# Editing a minibinder against a GreA/GreB domain protein

Target, a transcription elongation factor GreA/GreB C-terminal domain-containing protein from Eubacteriales: MSFLISHENCRRLHEQITAITACATALEKENKRLDEELSYLTGVYLPQIKKLLAEAECDDAHGMAVPQAVIGSDVNVTDMDTDEEFHFRIVSSATFELEGDDVTFSSPIGKALMMRKVGDIVEFNAPIGTIRYKIVSITLNSDIDFTNHKSVQTV

Starting binder, 76 residues: MRRRRRRRRRRGESNFERIVESFFRRLPRRDGPRDRRGLFEAAEEFMERVFQYFYGRPPDERAKRKFREMARELAR

The predicted pose of the binder on its target:
Amino acid sequence: MSFLISHENCRRLHEQITAITACATALEKENKRLDEELSYLTGVYLPQIKKLLAEAECDDAHGMAVPQAVIGSDVNVTDMDTDEEFHFRIVSSATFELEGDDVTFSSPIGKALMMRKVGDIVEFNAPIGTIRYKIVSITLNSDIDFTNHKSVQTV
Amino acid sequence: MRRRRRRRRRRGESNFERIVESFFRRLPRRDGPRDRRGLFEAAEEFMERVFQYFYGRPPDERAKRKFREMARELAR
């Protein structure tokens, strides 16, 4: 099955592949180990993004929608118990912005959202009990700068 | 069937504030703290736990100041 992904978002995803590969290659040349996050990106995330791009067609008919939650994407969910709507943007590194909607791909909520599809129900075992979010929409509206990842900031 | 009731606050309310309020509505009232001091401390600790669960990092001082504000409102 082919998915329609905008030309801009096809470029964004290709740029992620290039950036993550470059980060991993740079650390190997310096004989440095990949941290847990970069190991996930190279070993788990990149193969999935490459598969997504191989199965997609670049076409602007669906705007900025993407078929799966990727790094940089805006994910909107509905809480299945309360009908409340929440928004998350998946990012590569933590920010200090409490008031924002950013979650890192390695946080518990980020991990639960990564590579999920519209219509998926994601369950979390929170301190107050099980929470169920249904993914309503996924769009990719911005680039993600991997050069600010702490594993990449080494000389 | 696309009509939705508008119950959610929108004035400057962050995503985190809305999540915390949603969770507090789920807490059983019969088993919660009984005095205002205990309620304030429990709410602040709860918000720190929710923050770490959702964001995977401890809150900084700016976030903790916000938690104190929210806890005061809950303790009233």

The binder's first helix lies along the target's E84 to F88 strand, while its second reaches target I109 and F124 to I128. All structures and binding outcomes here are computed, with nothing measured at the bench. Each step edits the binder and is compared with the parent, the best design so far.

## Step 1: E45D and Y55L

What is the expected effect of these edits on binding?

Prediction: Essentially none. In helix 2, position 45 makes no steady contact with either acid. L55 keeps tyrosine's packing on target V103 but loses D102, and the pose shifts. The parent stays.

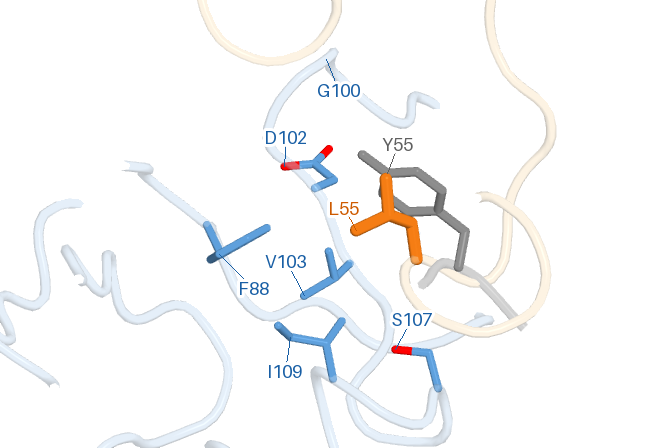
Y55L near target D102 and V103, with the old side chain gray, the new one orange and target residues blue. Only one of the repeated predictions is pictured each time, with dashes for its possible hydrogen bonds; the text goes by what most predictions agree on, which may be fewer bonds.

## Step 2: L27Y and Y53R

Would this pair be worth keeping?

Prediction: No, binding declines. Loop residue L27 only grazes target I128, but Y53 in helix 2 packs against target F124, N125 and A126. Arginine's charge may suit that largely nonpolar patch poorly, though the variant's pose is too uncertain to tell.

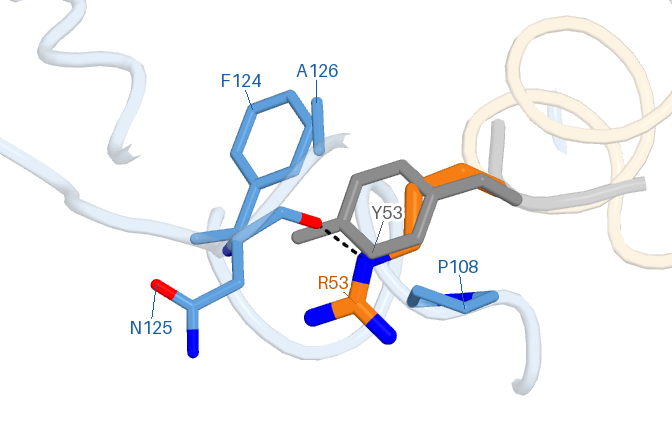
Y53R beside target P108, F124, N125 and A126.

## Step 3: F16L and L27Q

Would dropping this variant mean missing a better binder?

Prediction: No, it binds about the same. Shortening F16 in helix 1 loses its packing on target L98, and Q27 gives up the faint touch on target I128. Neither contact seems essential to this parent, which stays.

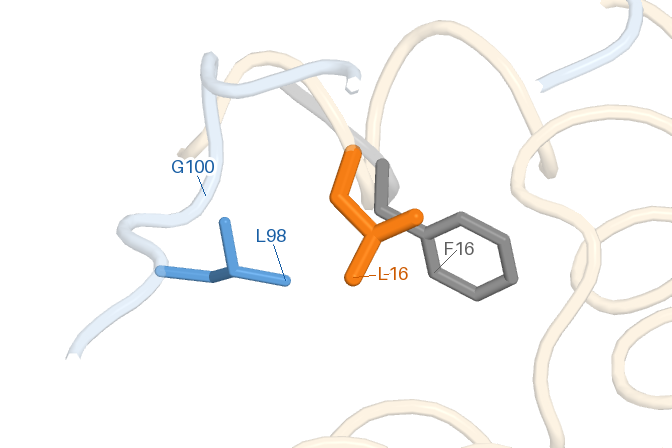
F16L near target L98 and G100.

## Step 4: F54Y and R57N

Are these edits likely to strengthen binding?

Prediction: No, they are probably neutral. In helix 2, Y54 keeps the packing on target I109 and hydrogen-bonds to Y133, but loses target F88 and S107, perhaps an even trade. Loop residue 57 stops brushing target E97. Neither edit is kept.

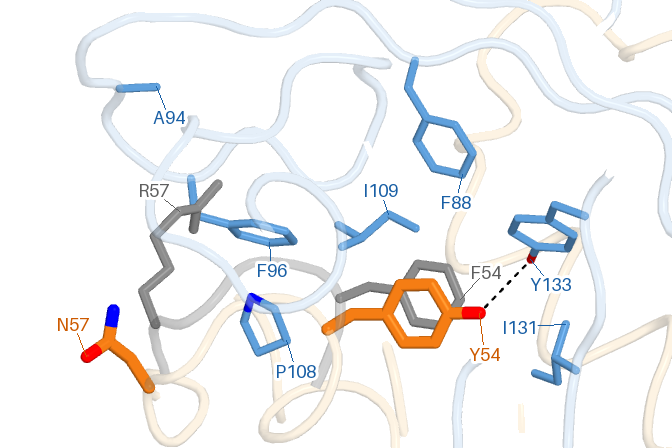
F54Y and R57N with target F88, F96, I109 and Y133.

## Step 5: R26A and L27S

What does this pair do to the strength of the complex?

Prediction: Nothing notable, so the parent stays. R26 in helix 1 forms salt bridges with target D79 and D81, which alanine cannot make, and serine removes the nonpolar bulk at 27. With no reliable pose, the contacts cannot explain the tolerance.

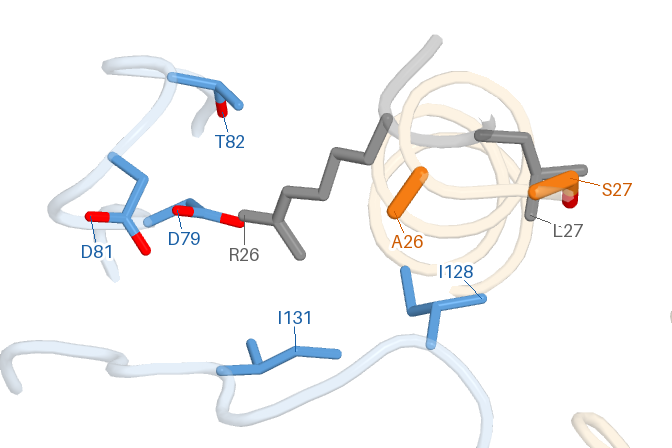
R26A and L27S laid onto the parent's pose, near target D79, D81 and I128.

## Step 6: I19M and F51K

Could these edits cost the binder some grip?

Prediction: Yes, the grip loosens, and both are dropped. I19 in helix 1 rests on target F86 and F88, and F51 in helix 2 on target L98. Flexible methionine or charged lysine could disturb this hydrophobic packing, but the variant cannot be placed confidently.

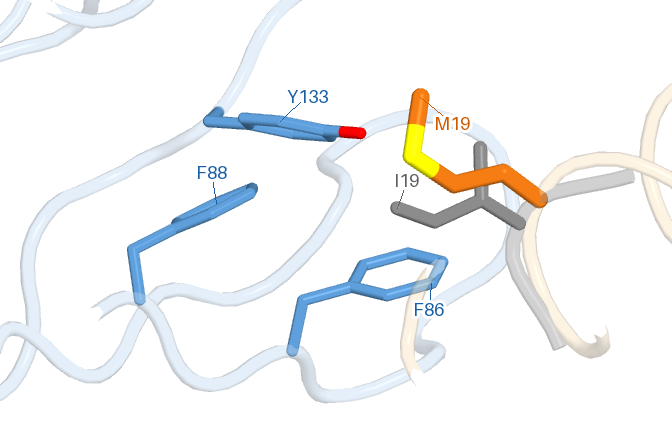
I19M beside target F86, F88 and Y133.

## Step 7: R25H and D60E

How is binding expected to respond?

Prediction: It holds level, and the parent stays. R25 in helix 1 pairs with target E84, a salt bridge that mostly neutral histidine would struggle to keep. Loop residue D60 only skims target F96. The new pose is uncertain, leaving the result unexplained.

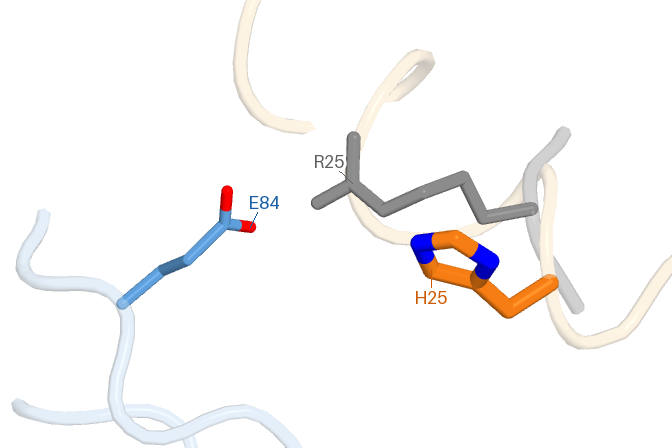
R25H opposite target E84.

## Step 8: M1F and Y53L

If adopted, would these edits help binding?

Prediction: Yes, greatly, and this becomes the parent. Position 1 makes no steady contact before or after. L53 gives up tyrosine's hydrogen bond to target N125 but packs among target P108, I109, F124 and A126, while its backbone hydrogen-bonds to S107 and I109. The smaller, branched side chain plausibly lets helix 2 settle into this hydrophobic patch.

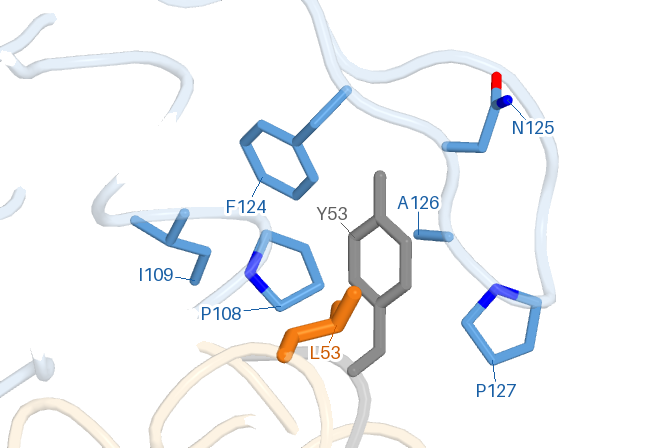
Y53L among target P108, I109, F124 and A126.

## Step 9: S14T and F46L

Would skipping this pair mean passing up tighter binding?

Prediction: Yes, it binds better and becomes the parent. Just before helix 1, T14 keeps serine's hydrogen bond to the target L98 backbone and adds packing on L98, perhaps through its extra methyl. L46 in helix 2 keeps target P127 but releases I128. Either edit could be responsible.

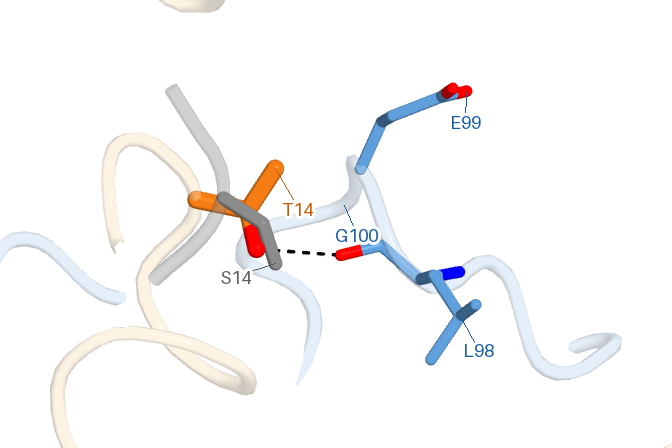
S14T beside target L98, E99 and G100.

## Step 10: Y55L and K66Q

Is stronger binding likely with these edits?

Prediction: No, it is probably far weaker, so the parent stays. L55 keeps target F96 but loses A94 and the backbone hydrogen bond to T104. Q66 in helix 3 leaves target L98. The pose shifts, pulling binder L53 from target S107 and P108. Y55L was tolerated in step 1, so the changed parent or K66Q may explain the difference.

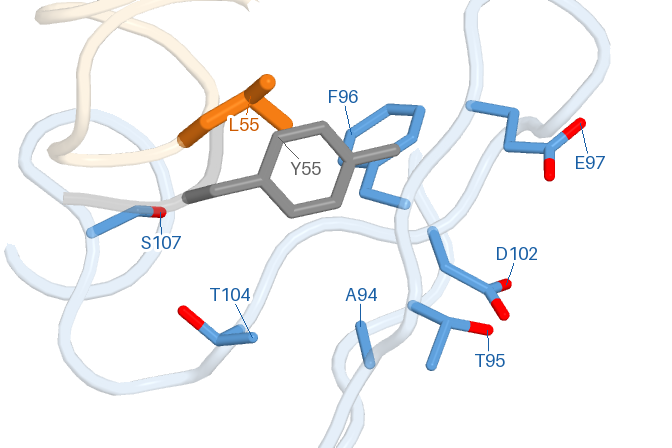
Y55L near target A94, F96 and T104.

## Step 11: N15F and R26F

What happens to the strength of the complex?

Prediction: It falls sharply, and both edits are dropped. N15 in helix 1 hydrogen-bonds to target H87 and D101. In a different pose, F15 instead lies among target F88, I109 and F124, while F26 loses arginine's salt bridges and makes no steady contact. The new hydrophobic packing apparently cannot replace the original arrangement.

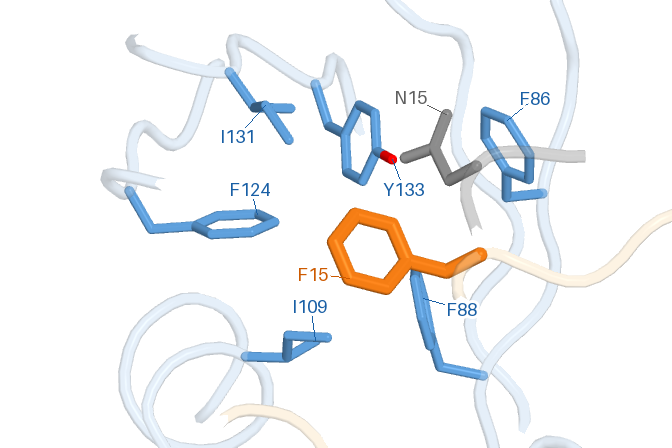
N15F with the old binder laid onto the new pose, near target F88, I109 and F124.

## Step 12: F1M and L27Q

Could this pair loosen the binder's hold?

Prediction: No, the hold is much as before, and the parent stays. Q27 packs on target I128 as leucine does, and position 1 remains free of steady contacts. Restoring methionine without an evident cost points to Y53L as the source of step 8's gain.

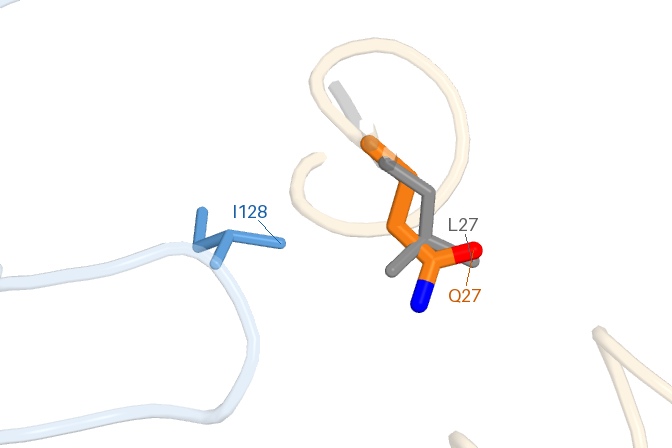
L27Q beside target I128.

## Step 13: R18Y and Y55W

In short, what should these edits do to binding?

Prediction: Diminish it, so neither is kept. Y18 in helix 1 still packs on target F86 but loses arginine's hydrogen bond to the E85 backbone. The bulkier W55 keeps target F96 and trades A94 and T104 for a hydrogen bond to the D102 backbone. Either change may underlie the loss.

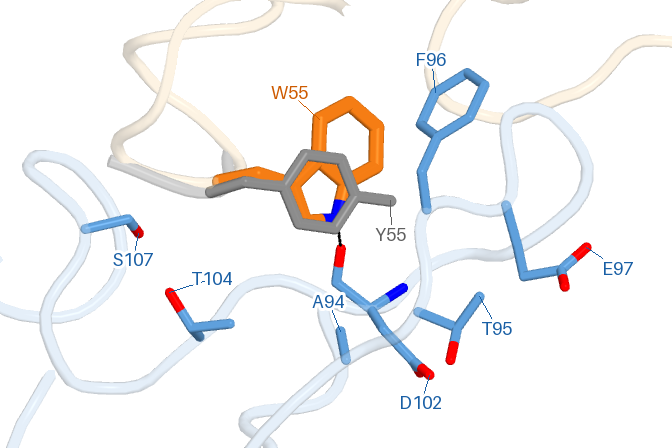
W55, from the edit Y55W, near target A94, F96, D102 and T104.

## Step 14: L46F and K66S

Is this variant worth adopting?

Prediction: No, binding declines. F46 regains target I128, and S66 still touches target L98, so the contacts offer no clear explanation. Together with step 9, the result hints that leucine suits position 46, though neither step isolates it.

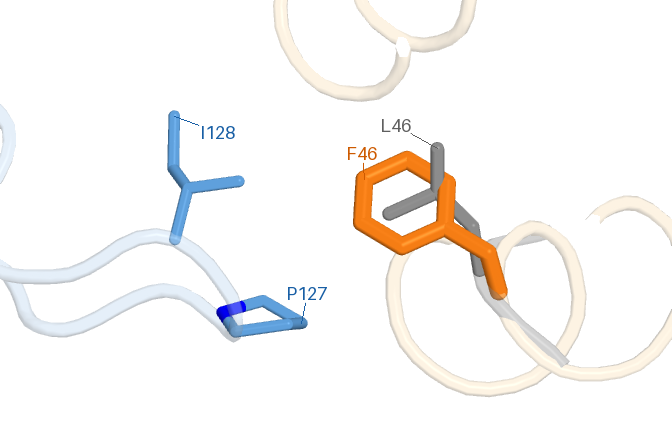
L46F beside target P127 and I128.

## Step 15: L27A and L53A

Would leaving these edits out forfeit a better binder?

Prediction: No, binding weakens with them, so the parent stays. A27 barely reaches target I128. A53 only brushes the patch leucine fills and loses the hydrogen bonds to target S107 and I109, and the pose shifts. Alanine is probably too small here.

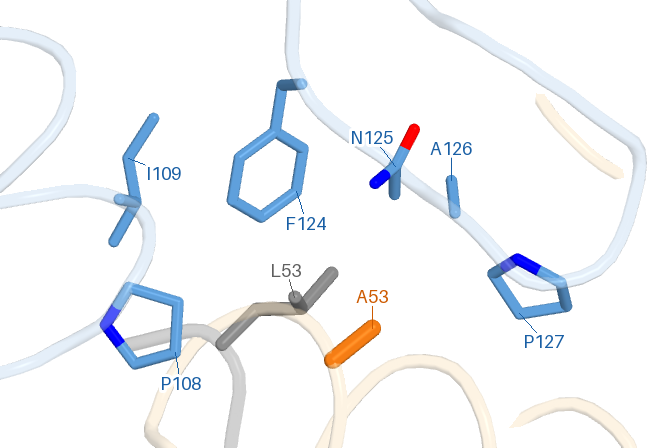
L53A facing target P108, I109, F124 and A126.

## Step 16: L53A and F54W

Is this combination likely to tighten binding?

Prediction: No, it probably weakens it greatly and is dropped. In a shifted pose, A53 packs only on target P127. W54 leaves target F88, V103 and T104, and sits against I109, F124 and Y133. It seems to move toward the space leucine vacates without making up the loss.

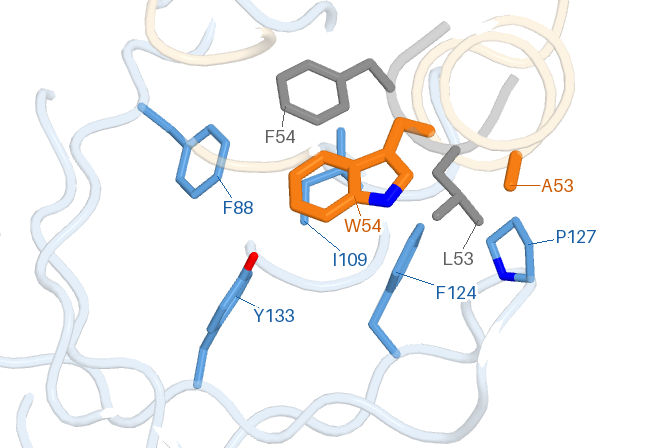
F54W and L53A with the old binder laid onto the new pose, near target F88, I109, F124 and Y133.

## Step 17: N15T and A63E

What do these edits do to the complex?

Prediction: They strengthen it, and both are kept. T15 preserves asparagine's hydrogen bonds, adds another to target D101 and gains packing on target F88. Its hydroxyl and methyl seem suited to this mixed surface. E63 in helix 3 loses alanine's contact with target F96, as do binder F16, F51 and Y55. The credit cannot be divided between the edits.

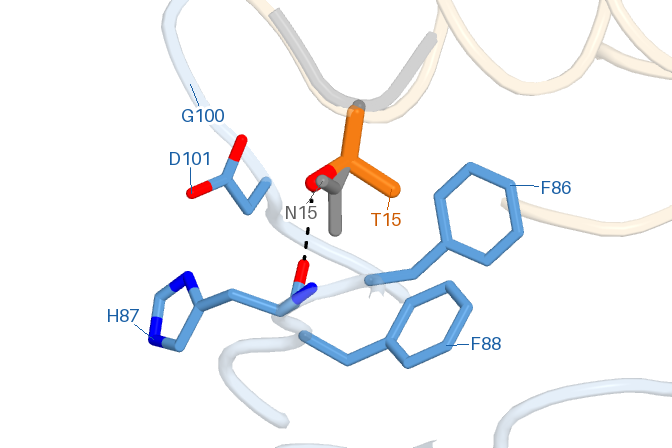
N15T beside target F86, H87, F88 and D101.

## What this target wants

The best design carries M1F, S14T, N15T, F46L, Y53L and A63E. It has a confidently modelled interface and is predicted to bind far better than the start.

Final binder: FRRRRRRRRRRGETTFERIVESFFRRLPRRDGPRDRRGLFEAAEELMERVFQLFYGRPPDEREKRKFREMARELAR

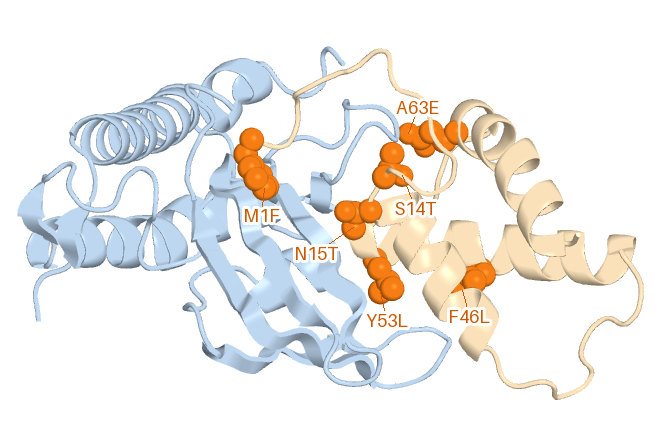
The final complex, with the target pale blue, the binder pale orange and changed side chains as orange spheres.

Most clearly, the predictions favor a medium-sized hydrophobic side chain at binder position 53, where leucine fills the patch formed by target P108, I109, F124 and A126. Beside it, binder F54 packs on target F88, V103 and I109, and the backbone from 53 to 55 hydrogen-bonds to the target.

Along helix 1, the favored design has a small hydrogen-bonding residue at 15, hydrophobic I19 against target F86 and F88, and R18, S22, R25 and R26 facing the strand edge and its nearby acids. The salt bridges are not shown to be essential. Binder T14 and L46 are favored as a pair, while position 1 looks indifferent and 27 accepts glutamine.

The predictions discourage alanine or arginine at 53, phenylalanines at 15 and 26 together, lysine at 51, and replacing Y55 or K66 once L53 is present. Each warning comes from paired edits, so none is pinned on one residue alone.